# Substitutions in a minibinder against a NUDIX hydrolase

The site on this NUDIX hydrolase poses a problem of mixed chemistry. Its strands present nonpolar side chains alongside polar backbone groups, with charged residues around the margins. A helical binder has to cover the greasy surface while compensating any polar group it takes away from water.

Target sequence: MGASLDIVSRGPGIRTLPKRTHVQYAALCYRVRDGKVQILLITSRGRRRWTLPKGWPMQGRSPAKAAAREAWEEAGVKGLVDELCVGGYSYQKRSSNRPHMALVYPLEVVELDKKFPERRERKQRWVSPKRAAEMVDHPELAKLLLGFRPFSRKH

Starting minibinder, 70 residues: MTEEERREEEEFARLLAKARLTPEERREYEAILAHSRLRRRNPERTTPEGQKLFLGVFRKMLGQLREAAQ

The predicted pose of the binder on its target:
Amino acid sequence: MGASLDIVSRGPGIRTLPKRTHVQYAALCYRVRDGKVQILLITSRGRRRWTLPKGWPMQGRSPAKAAAREAWEEAGVKGLVDELCVGGYSYQKRSSNRPHMALVYPLEVVELDKKFPERRERKQRWVSPKRAAEMVDHPELAKLLLGFRPFSRKH
Amino acid sequence: MTEEERREEEEFARLLAKARLTPEERREYEAILAHSRLRRRNPERTTPEGQKLFLGVFRKMLGQLREAAQ
Repeated sequence: MGASLDIVSRGPGIRTLPKRTHVQYAALCYRVRDGKVQILLITSRGRRRWTLPKGWPMQGRSPAKAAAREAWEEAGVKGLVDELCVGGYSYQKRSSNRPHMALVYPLEVVELDKKFPERRERKQRWVSPKRAAEMVDHPELAKLLLGFRPFSRKH
Repeated sequence: MTEEERREEEEFARLLAKARLTPEERREYEAILAHSRLRRRNPERTTPEGQKLFLGVFRKMLGQLREAAQ
């Protein structure tokens, strides 16, 4: 966490910085097995809570490509990410005044690497959308997972 | 997308153009605006529930821009 960026000026005509909003990009990694959608969940570091792979914006990458890179780093996933997010979710940490938010990008998994940066730090499970919604702590994320249906790219 | 949502998108863009933000903050707000526009241009690929949840994020950030403009 960098130095404070909080707004201290109240002078007229000065546009001050808003409270910092932390926006990350998350990958909803999915596959279809026997006609059924499966979603990949991973554990967070520290608290080991079930969530999606996610990370910070990356210069030179679209948000979707940043989410895809995080999916590989955190879960060994490679696949086809959709540039159109399915939605987002937000929450407020007790130790911070700043809102924490994520945009969620669907990623159809094509390959699972055996070696990847965080393979020893996170557990992962493939689960149905309904089960995924039950496993995550954030109600808005649960709603996104419960309602998720893969979009056909054929059109 | 409702007329209200379209007006909010235009307000977001106008306020963002005037805001004093770090490069990192600007990228975050620009990403939200870009996604609002992308979703508006692709309504057949959205759902009401997904839009409602996206708007939760969008409106929180719009509120922050409004505060900075006062």

Every binding call here is computed from predicted structures, and nothing is measured. Each candidate applies its substitutions to the running best, initially the starting binder, and is compared with it.

## 1. Arg39→Ser

Binder Arg39, in helix 2, rests against target Leu84 and hydrogen-bonds to the backbone of target Cys85. Under Arg39→Ser, the interface is predicted to become far weaker, and the substitution is dropped.

No reliable bound arrangement emerges. Serine is probably too short to replace either the hydrogen bond or the packing.

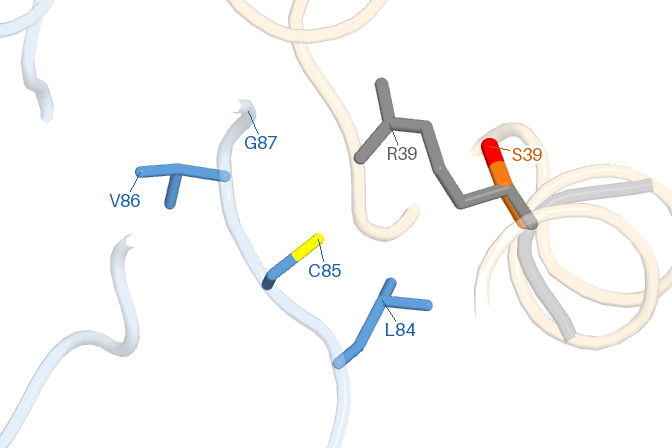
Arg39→Ser laid onto the earlier design's pose near target Leu84 and Cys85, with the old side chain gray, the new one orange and target residues blue. Throughout, dashed lines are the polar contacts of just the one model drawn; the description keeps to bonds found in a majority of the models.

## 2. Glu28→Ile/Phe54→Asn

Binder Glu28, in helix 2, forms a salt bridge with target Arg20, while binder Phe54, in helix 3, lies against target Leu103. Here is the call for this pair: predicted binding is sharply down, and neither is kept.

The binder cannot be placed with confidence. A small polar amide may suit Leu103 poorly, but the effects of the substitutions cannot be separated.

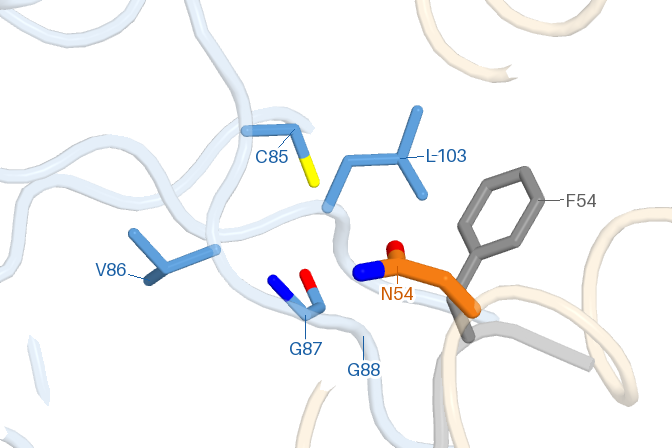
Phe54→Asn with target Cys85, Val86, Gly87, Gly88 and Leu103.

## 3. Met61→Ile

Binder Met61, in helix 3, contacts target Thr21, Val23 and Met101. On this prediction, Met61→Ile would make binding weaker, so methionine stays.

Isoleucine only grazes Thr21 and Val23. Binder Leu21 also loses target Leu17, and binder Lys52 approaches the like-charged target Lys143. Methionine's length and flexibility probably reach a surface that a branched side chain cannot.

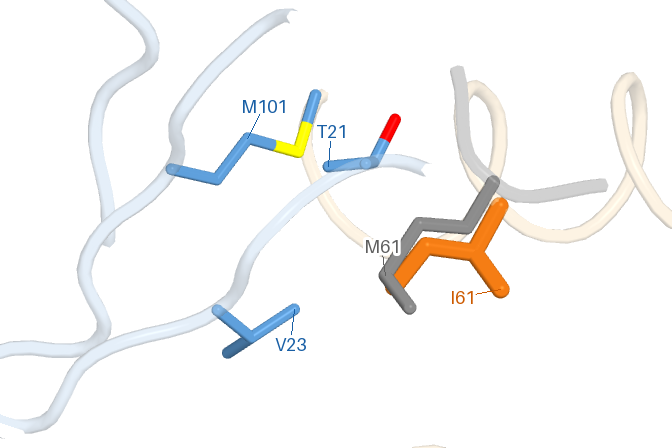
Met61→Ile with target Thr21, Val23 and Met101.

## 4. Glu28→Leu/Ala68→Tyr

Binder Glu28 pairs with target Arg20, and binder Ala68, late in helix 3, brushes target Arg15 and Thr16. Against this target, the computed verdict is strongly unfavorable, and the running best stands.

The model gives no dependable pose. Either new side chain might fit badly, and no contacts are available to tell which.

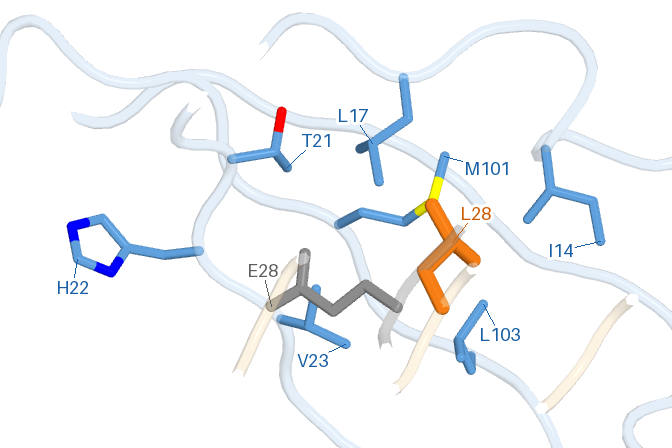
Glu28→Leu with target residues including Thr21, His22, Val23 and Leu103.

## 5. Glu28→Leu/Arg39→Ile

This candidate replaces the binder's salt-bridge partner for target Arg20 and its arginine contacting target Leu84 and Cys85. If both substitutions are applied, binding is expected to fall steeply, so both are set aside.

The placement is again uncertain. Isoleucine's side chain cannot hydrogen-bond to the target backbone, a plausible cost given the serine result, though Glu28→Leu may contribute.

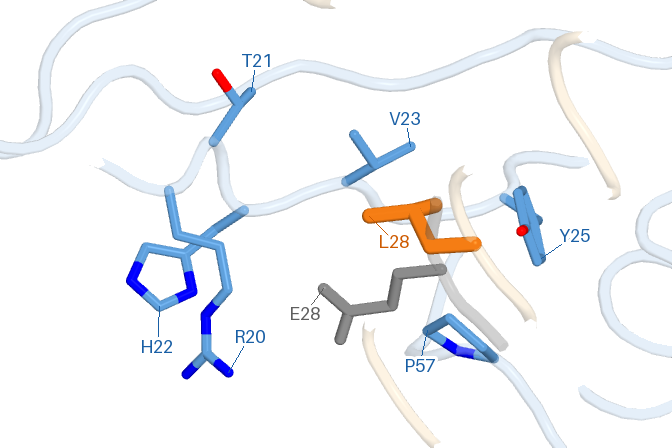
Glu28→Leu with target Arg20, Thr21, Val23, Tyr25 and Pro57.

## 6. Glu44→Asn/Phe54→Leu

Binder Glu44 sits in a loop without a lasting target contact, while binder Phe54 meets target Leu103. Under this pair, the modelled interface becomes much weaker, and neither substitution carries forward.

No convincing complex forms. Leucine preserves nonpolar character, so the ring's shape may matter, but the loop substitution is not tested alone.

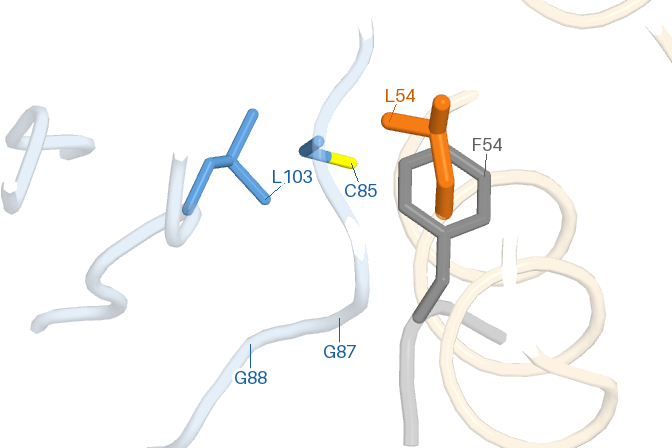
Phe54→Leu with target Cys85, Gly87, Gly88 and Leu103.

## 7. Arg20→Lys

The binder's own Arg20, in a loop, lightly touches target Ile14 and Arg15. The call for Arg20→Lys is that predicted binding is about flat, and arginine is retained.

Lysine finds no steady partner, while binder Gln64 gains contact with target Pro18. The arginine's glancing contacts appear dispensable.

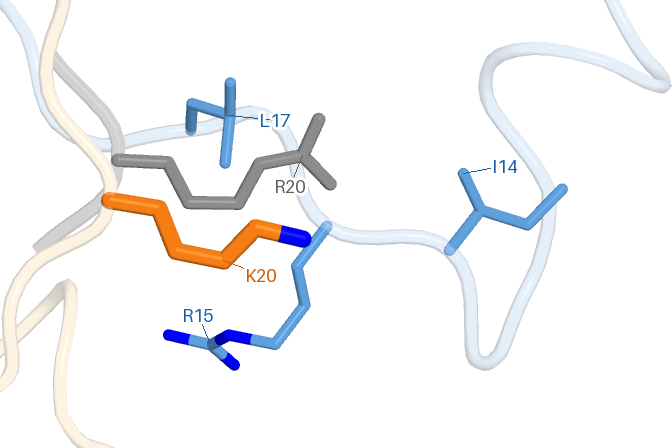
Binder Arg20→Lys with target Ile14, Arg15 and Leu17.

## 8. Arg20→Tyr

The same binder arginine, skimming target Ile14 and Arg15, now becomes aromatic. On this prediction, Arg20→Tyr would make binding far weaker, and it is not adopted.

There is no trustworthy pose, and the faint original contacts do not explain the loss. Since lysine is tolerated, this loop may prefer a flexible, positive side chain.

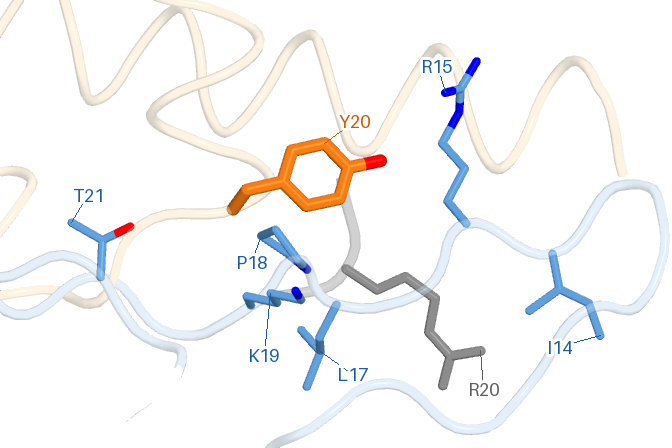
Binder Arg20→Tyr laid onto the earlier design's pose, with target Ile14, Arg15, Leu17 and Pro18.

## 9. Glu28→Thr

Binder Glu28, salt-bridged to target Arg20, is now substituted alone. For Glu28→Thr against this target, the prediction is favorable, and the candidate becomes the running best.

Threonine settles against target Val23, and binder Phe54 adds contact with target Cys85. Compact packing seems worth more here than the salt bridge, perhaps because charged groups are already well solvated by water.

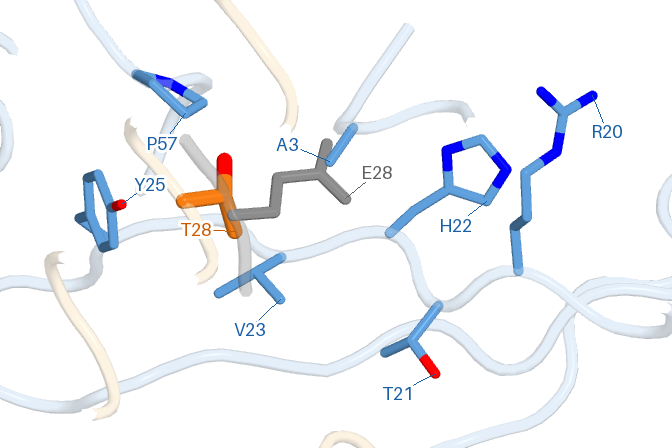
Glu28→Thr with target Arg20, Thr21, Val23, Tyr25 and Pro57.

## 10. Gln64→Phe/Ala68→Leu

In helix 3 of the running best, Gln64 hydrogen-bonds to the backbone of target Lys19, and Ala68 contacts target Leu17. With both substitutions applied, binding is expected to go up, and both carry forward alongside Thr28.

Phe64 lies against target Arg20, which Leu68 only brushes. Binder Arg27 gains target Gln59, and binder Lys60 gains target Ser90. An aromatic ring can pair well with arginine, but neither substitution can be credited alone.

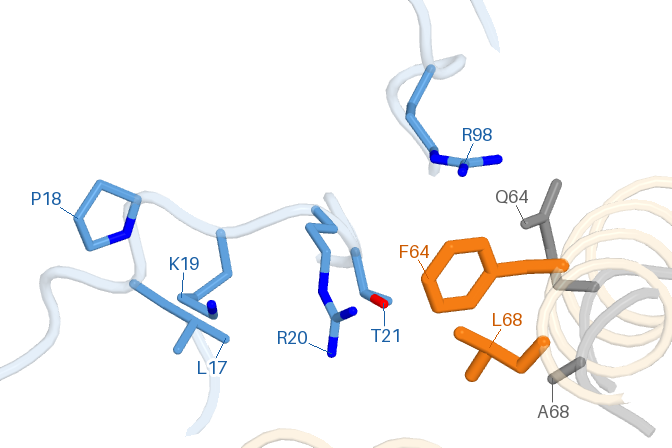
Gln64→Phe/Ala68→Leu with target Leu17, Pro18, Lys19 and Arg20.

## 11. Leu38→Gly

Binder Leu38, in helix 2, leans on target Leu84. Under Leu38→Gly, the interface is predicted to weaken greatly, so leucine stays.

Glycine scarcely reaches Leu84, and the pose shifts. New contacts include a hydrogen bond from binder Thr28 to target Tyr25, but binder His35 loses its hydrogen bond and packing with target Tyr105. Glycine probably both removes a nonpolar support and loosens the helix.

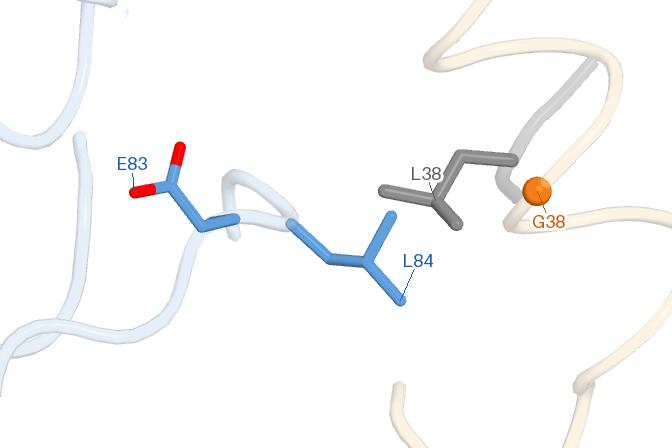
Leu38→Gly with target Glu83 and Leu84.

## 12. Phe54→Pro

Binder Phe54 contacts target Leu103 from within helix 3. Here is the call for Phe54→Pro: computed binding is far down, and the running best is unchanged.

Proline only skims target Cys85, Val86 and Gly87. The binder shifts, gaining contacts with target Thr21, Tyr25 and Pro57 but losing its Glu25 salt bridge to target Arg20 and its His35 hydrogen bond to target Tyr105. Loss of the ring and distortion of the helix are both plausible causes.

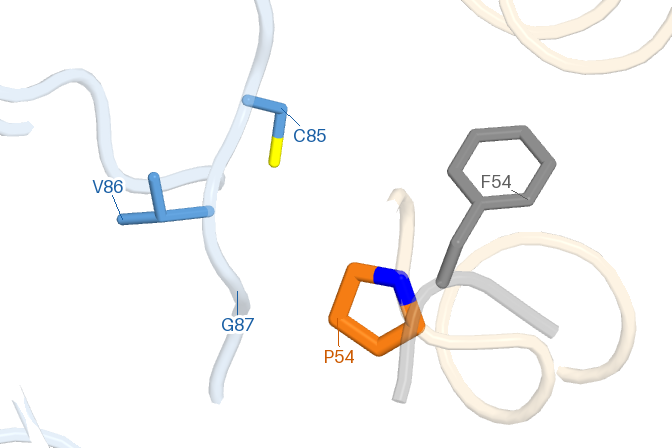
Phe54→Pro, with the old binder laid onto the new pose, beside target Cys85, Val86 and Gly87.

## 13. Thr28→Val

Binder Thr28 sits against target Val23. On this prediction, Thr28→Val would make binding stronger, and it enters the running best.

Valine keeps the Val23 contact, although binder Arg27 loses target Gln59. Exchanging a hydroxyl for a methyl preserves the branched shape and probably suits the nonpolar neighbor better.

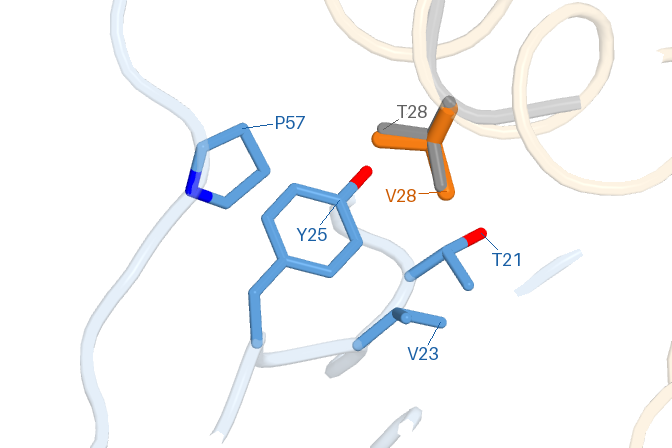
Thr28→Val, with the old binder laid onto the new pose, beside target Thr21, Val23, Tyr25 and Pro57.

## 14. Glu44→Asp/Phe54→Trp

Binder Glu44 now grazes target Phe151, and binder Phe54 contacts target Cys85 and Leu103. The modelled effect of this pair on binding is highly unfavorable, and it is dropped.

No reliable docking results. Tryptophan may be too large for the space over the target's strands, although the shorter loop acid could share responsibility.

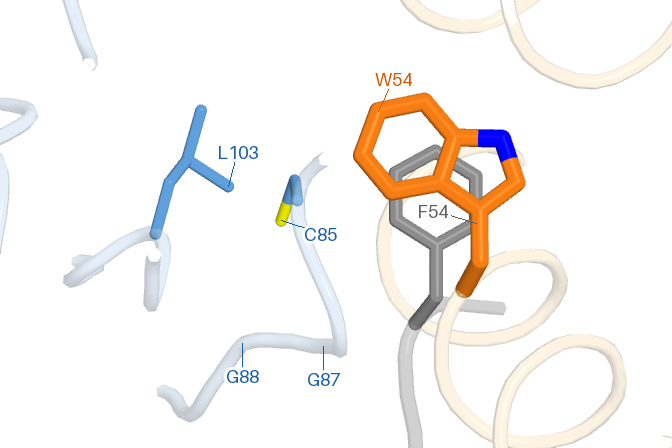
Phe54→Trp with target Cys85, Gly87, Gly88 and Leu103.

## 15. Leu53→Asn

Binder Leu53, in helix 3, nestles against Glu140, Lys143 and Leu144 on a target helix. If Leu53→Asn is applied, binding is expected to drop sharply, so leucine is retained.

Asparagine makes only faint contact with target Gly87, Gly88 and Leu144. Binder His35 gains a hydrogen bond to the target's Cys85 backbone, but binder His35, Phe54 and Val57 lose target Pro63, Leu103 and Tyr89, respectively. Leucine's nonpolar bulk likely helps seat its neighbors.

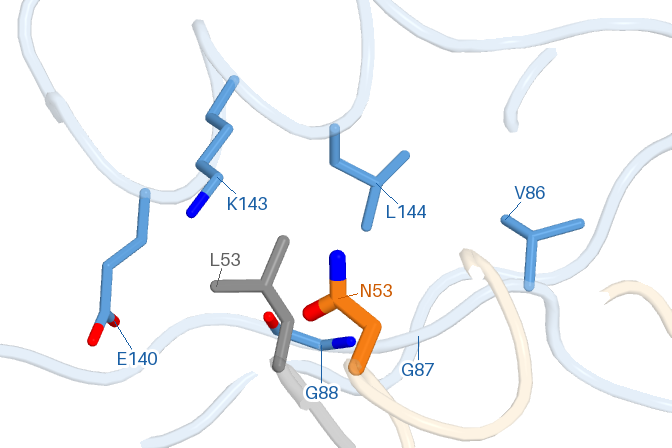
Leu53→Asn with target Gly87, Gly88, Glu140, Lys143 and Leu144.

## 16. His35→Gln

Binder His35, in helix 2, touches target Pro63, Cys85 and Tyr105 and hydrogen-bonds to that tyrosine. Under His35→Gln, the predicted interface becomes stronger, and this candidate takes over as the running best.

Glutamine hydrogen-bonds to the backbone of target Glu83 and Cys85 and lies along Leu84 and Cys85. Binder Arg27, Ala31 and Arg39 gain packing with target Gln59, Pro63 and Cys85, respectively, while binder Phe54 loses Cys85. A flexible amide, both donor and acceptor, probably matches this stretch of backbone better than the ring does.

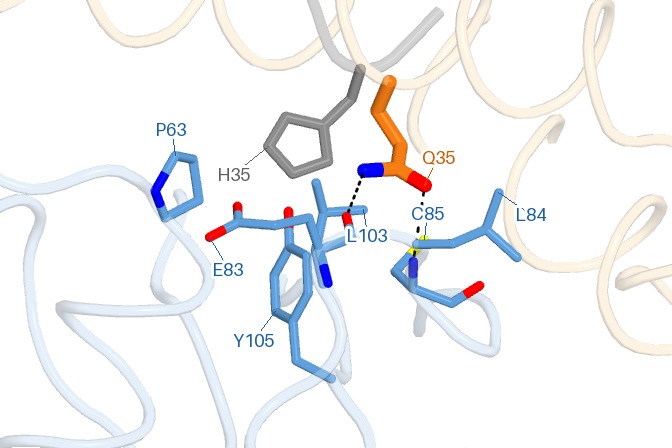
His35→Gln with target Pro63, Glu83, Leu84, Cys85 and Tyr105.

## 17. Leu21→Ile

Binder Leu21, in a loop, has no persistent target contact in the running best. The call for Leu21→Ile is that predicted binding is essentially flat, and leucine stays.

Isoleucine likewise finds no partner, and binder Arg39 loses its packing with target Cys85. A conservative exchange at an unengaged position apparently matters little.

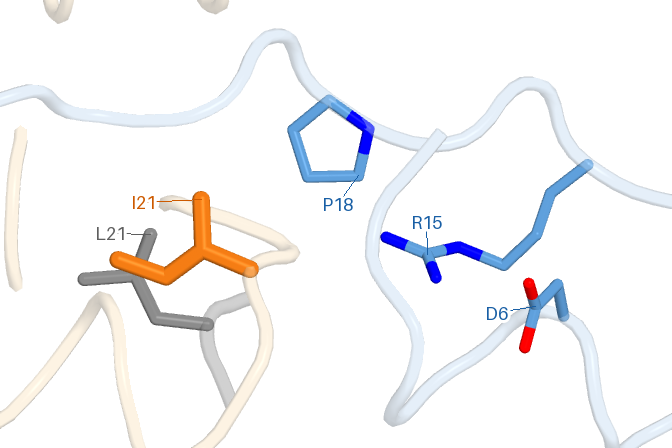
Leu21→Ile with target Asp6, Arg15 and Pro18.

## The resulting design

The overall best is candidate 16: MTEEERREEEEFARLLAKARLTPEERRVYEAILAQSRLRRRNPERTTPEGQKLFLGVFRKMLGFLRELAQ

It carries Glu28→Val/His35→Gln/Gln64→Phe/Ala68→Leu. Its predicted binding is far better than that of the start, and its interface is modelled with confidence.

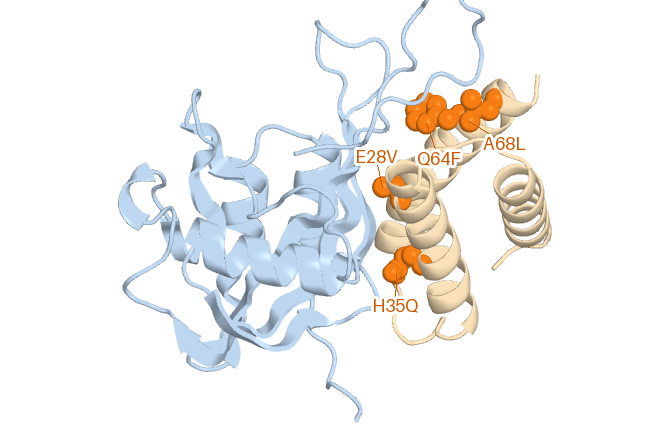
The whole final complex, with the target pale blue, the binder pale orange and side chains that differ from the start as orange spheres.

## What this target wants from a binder

On binder helix 2, the predictions favor a compact nonpolar residue at position 28, where valine meets target Thr21, Val23 and Pro57. Valine outranks threonine, which outranks glutamate. Leucine and isoleucine appear there only in unfavorable pairs, so their own effects are unresolved. The target's Glu83 to Cys85 stretch is best served by hydrogen bonds to its backbone from binder Gln35 and Arg39, with binder Leu38 covering target Leu84.

On helix 3, the predictions favor a nonpolar face: Leu53 against target Leu144, Phe54 against target Leu103, and a long, flexible Met61 across target Val23 and Met101. Binder Ile32 and Val57 also meet Leu103 but are untested. Every candidate replacing Phe54 fares far worse, though only proline is tried alone. Binder Phe64 and Leu68 are favored as a pair.

The predictions argue against serine at binder position 39, glycine at 38, proline at 54, a small polar residue at 53 and a shorter, branched one at 61. Conservative exchanges at binder loop positions 20 and 21 look neutral, but tyrosine at 20 is best avoided.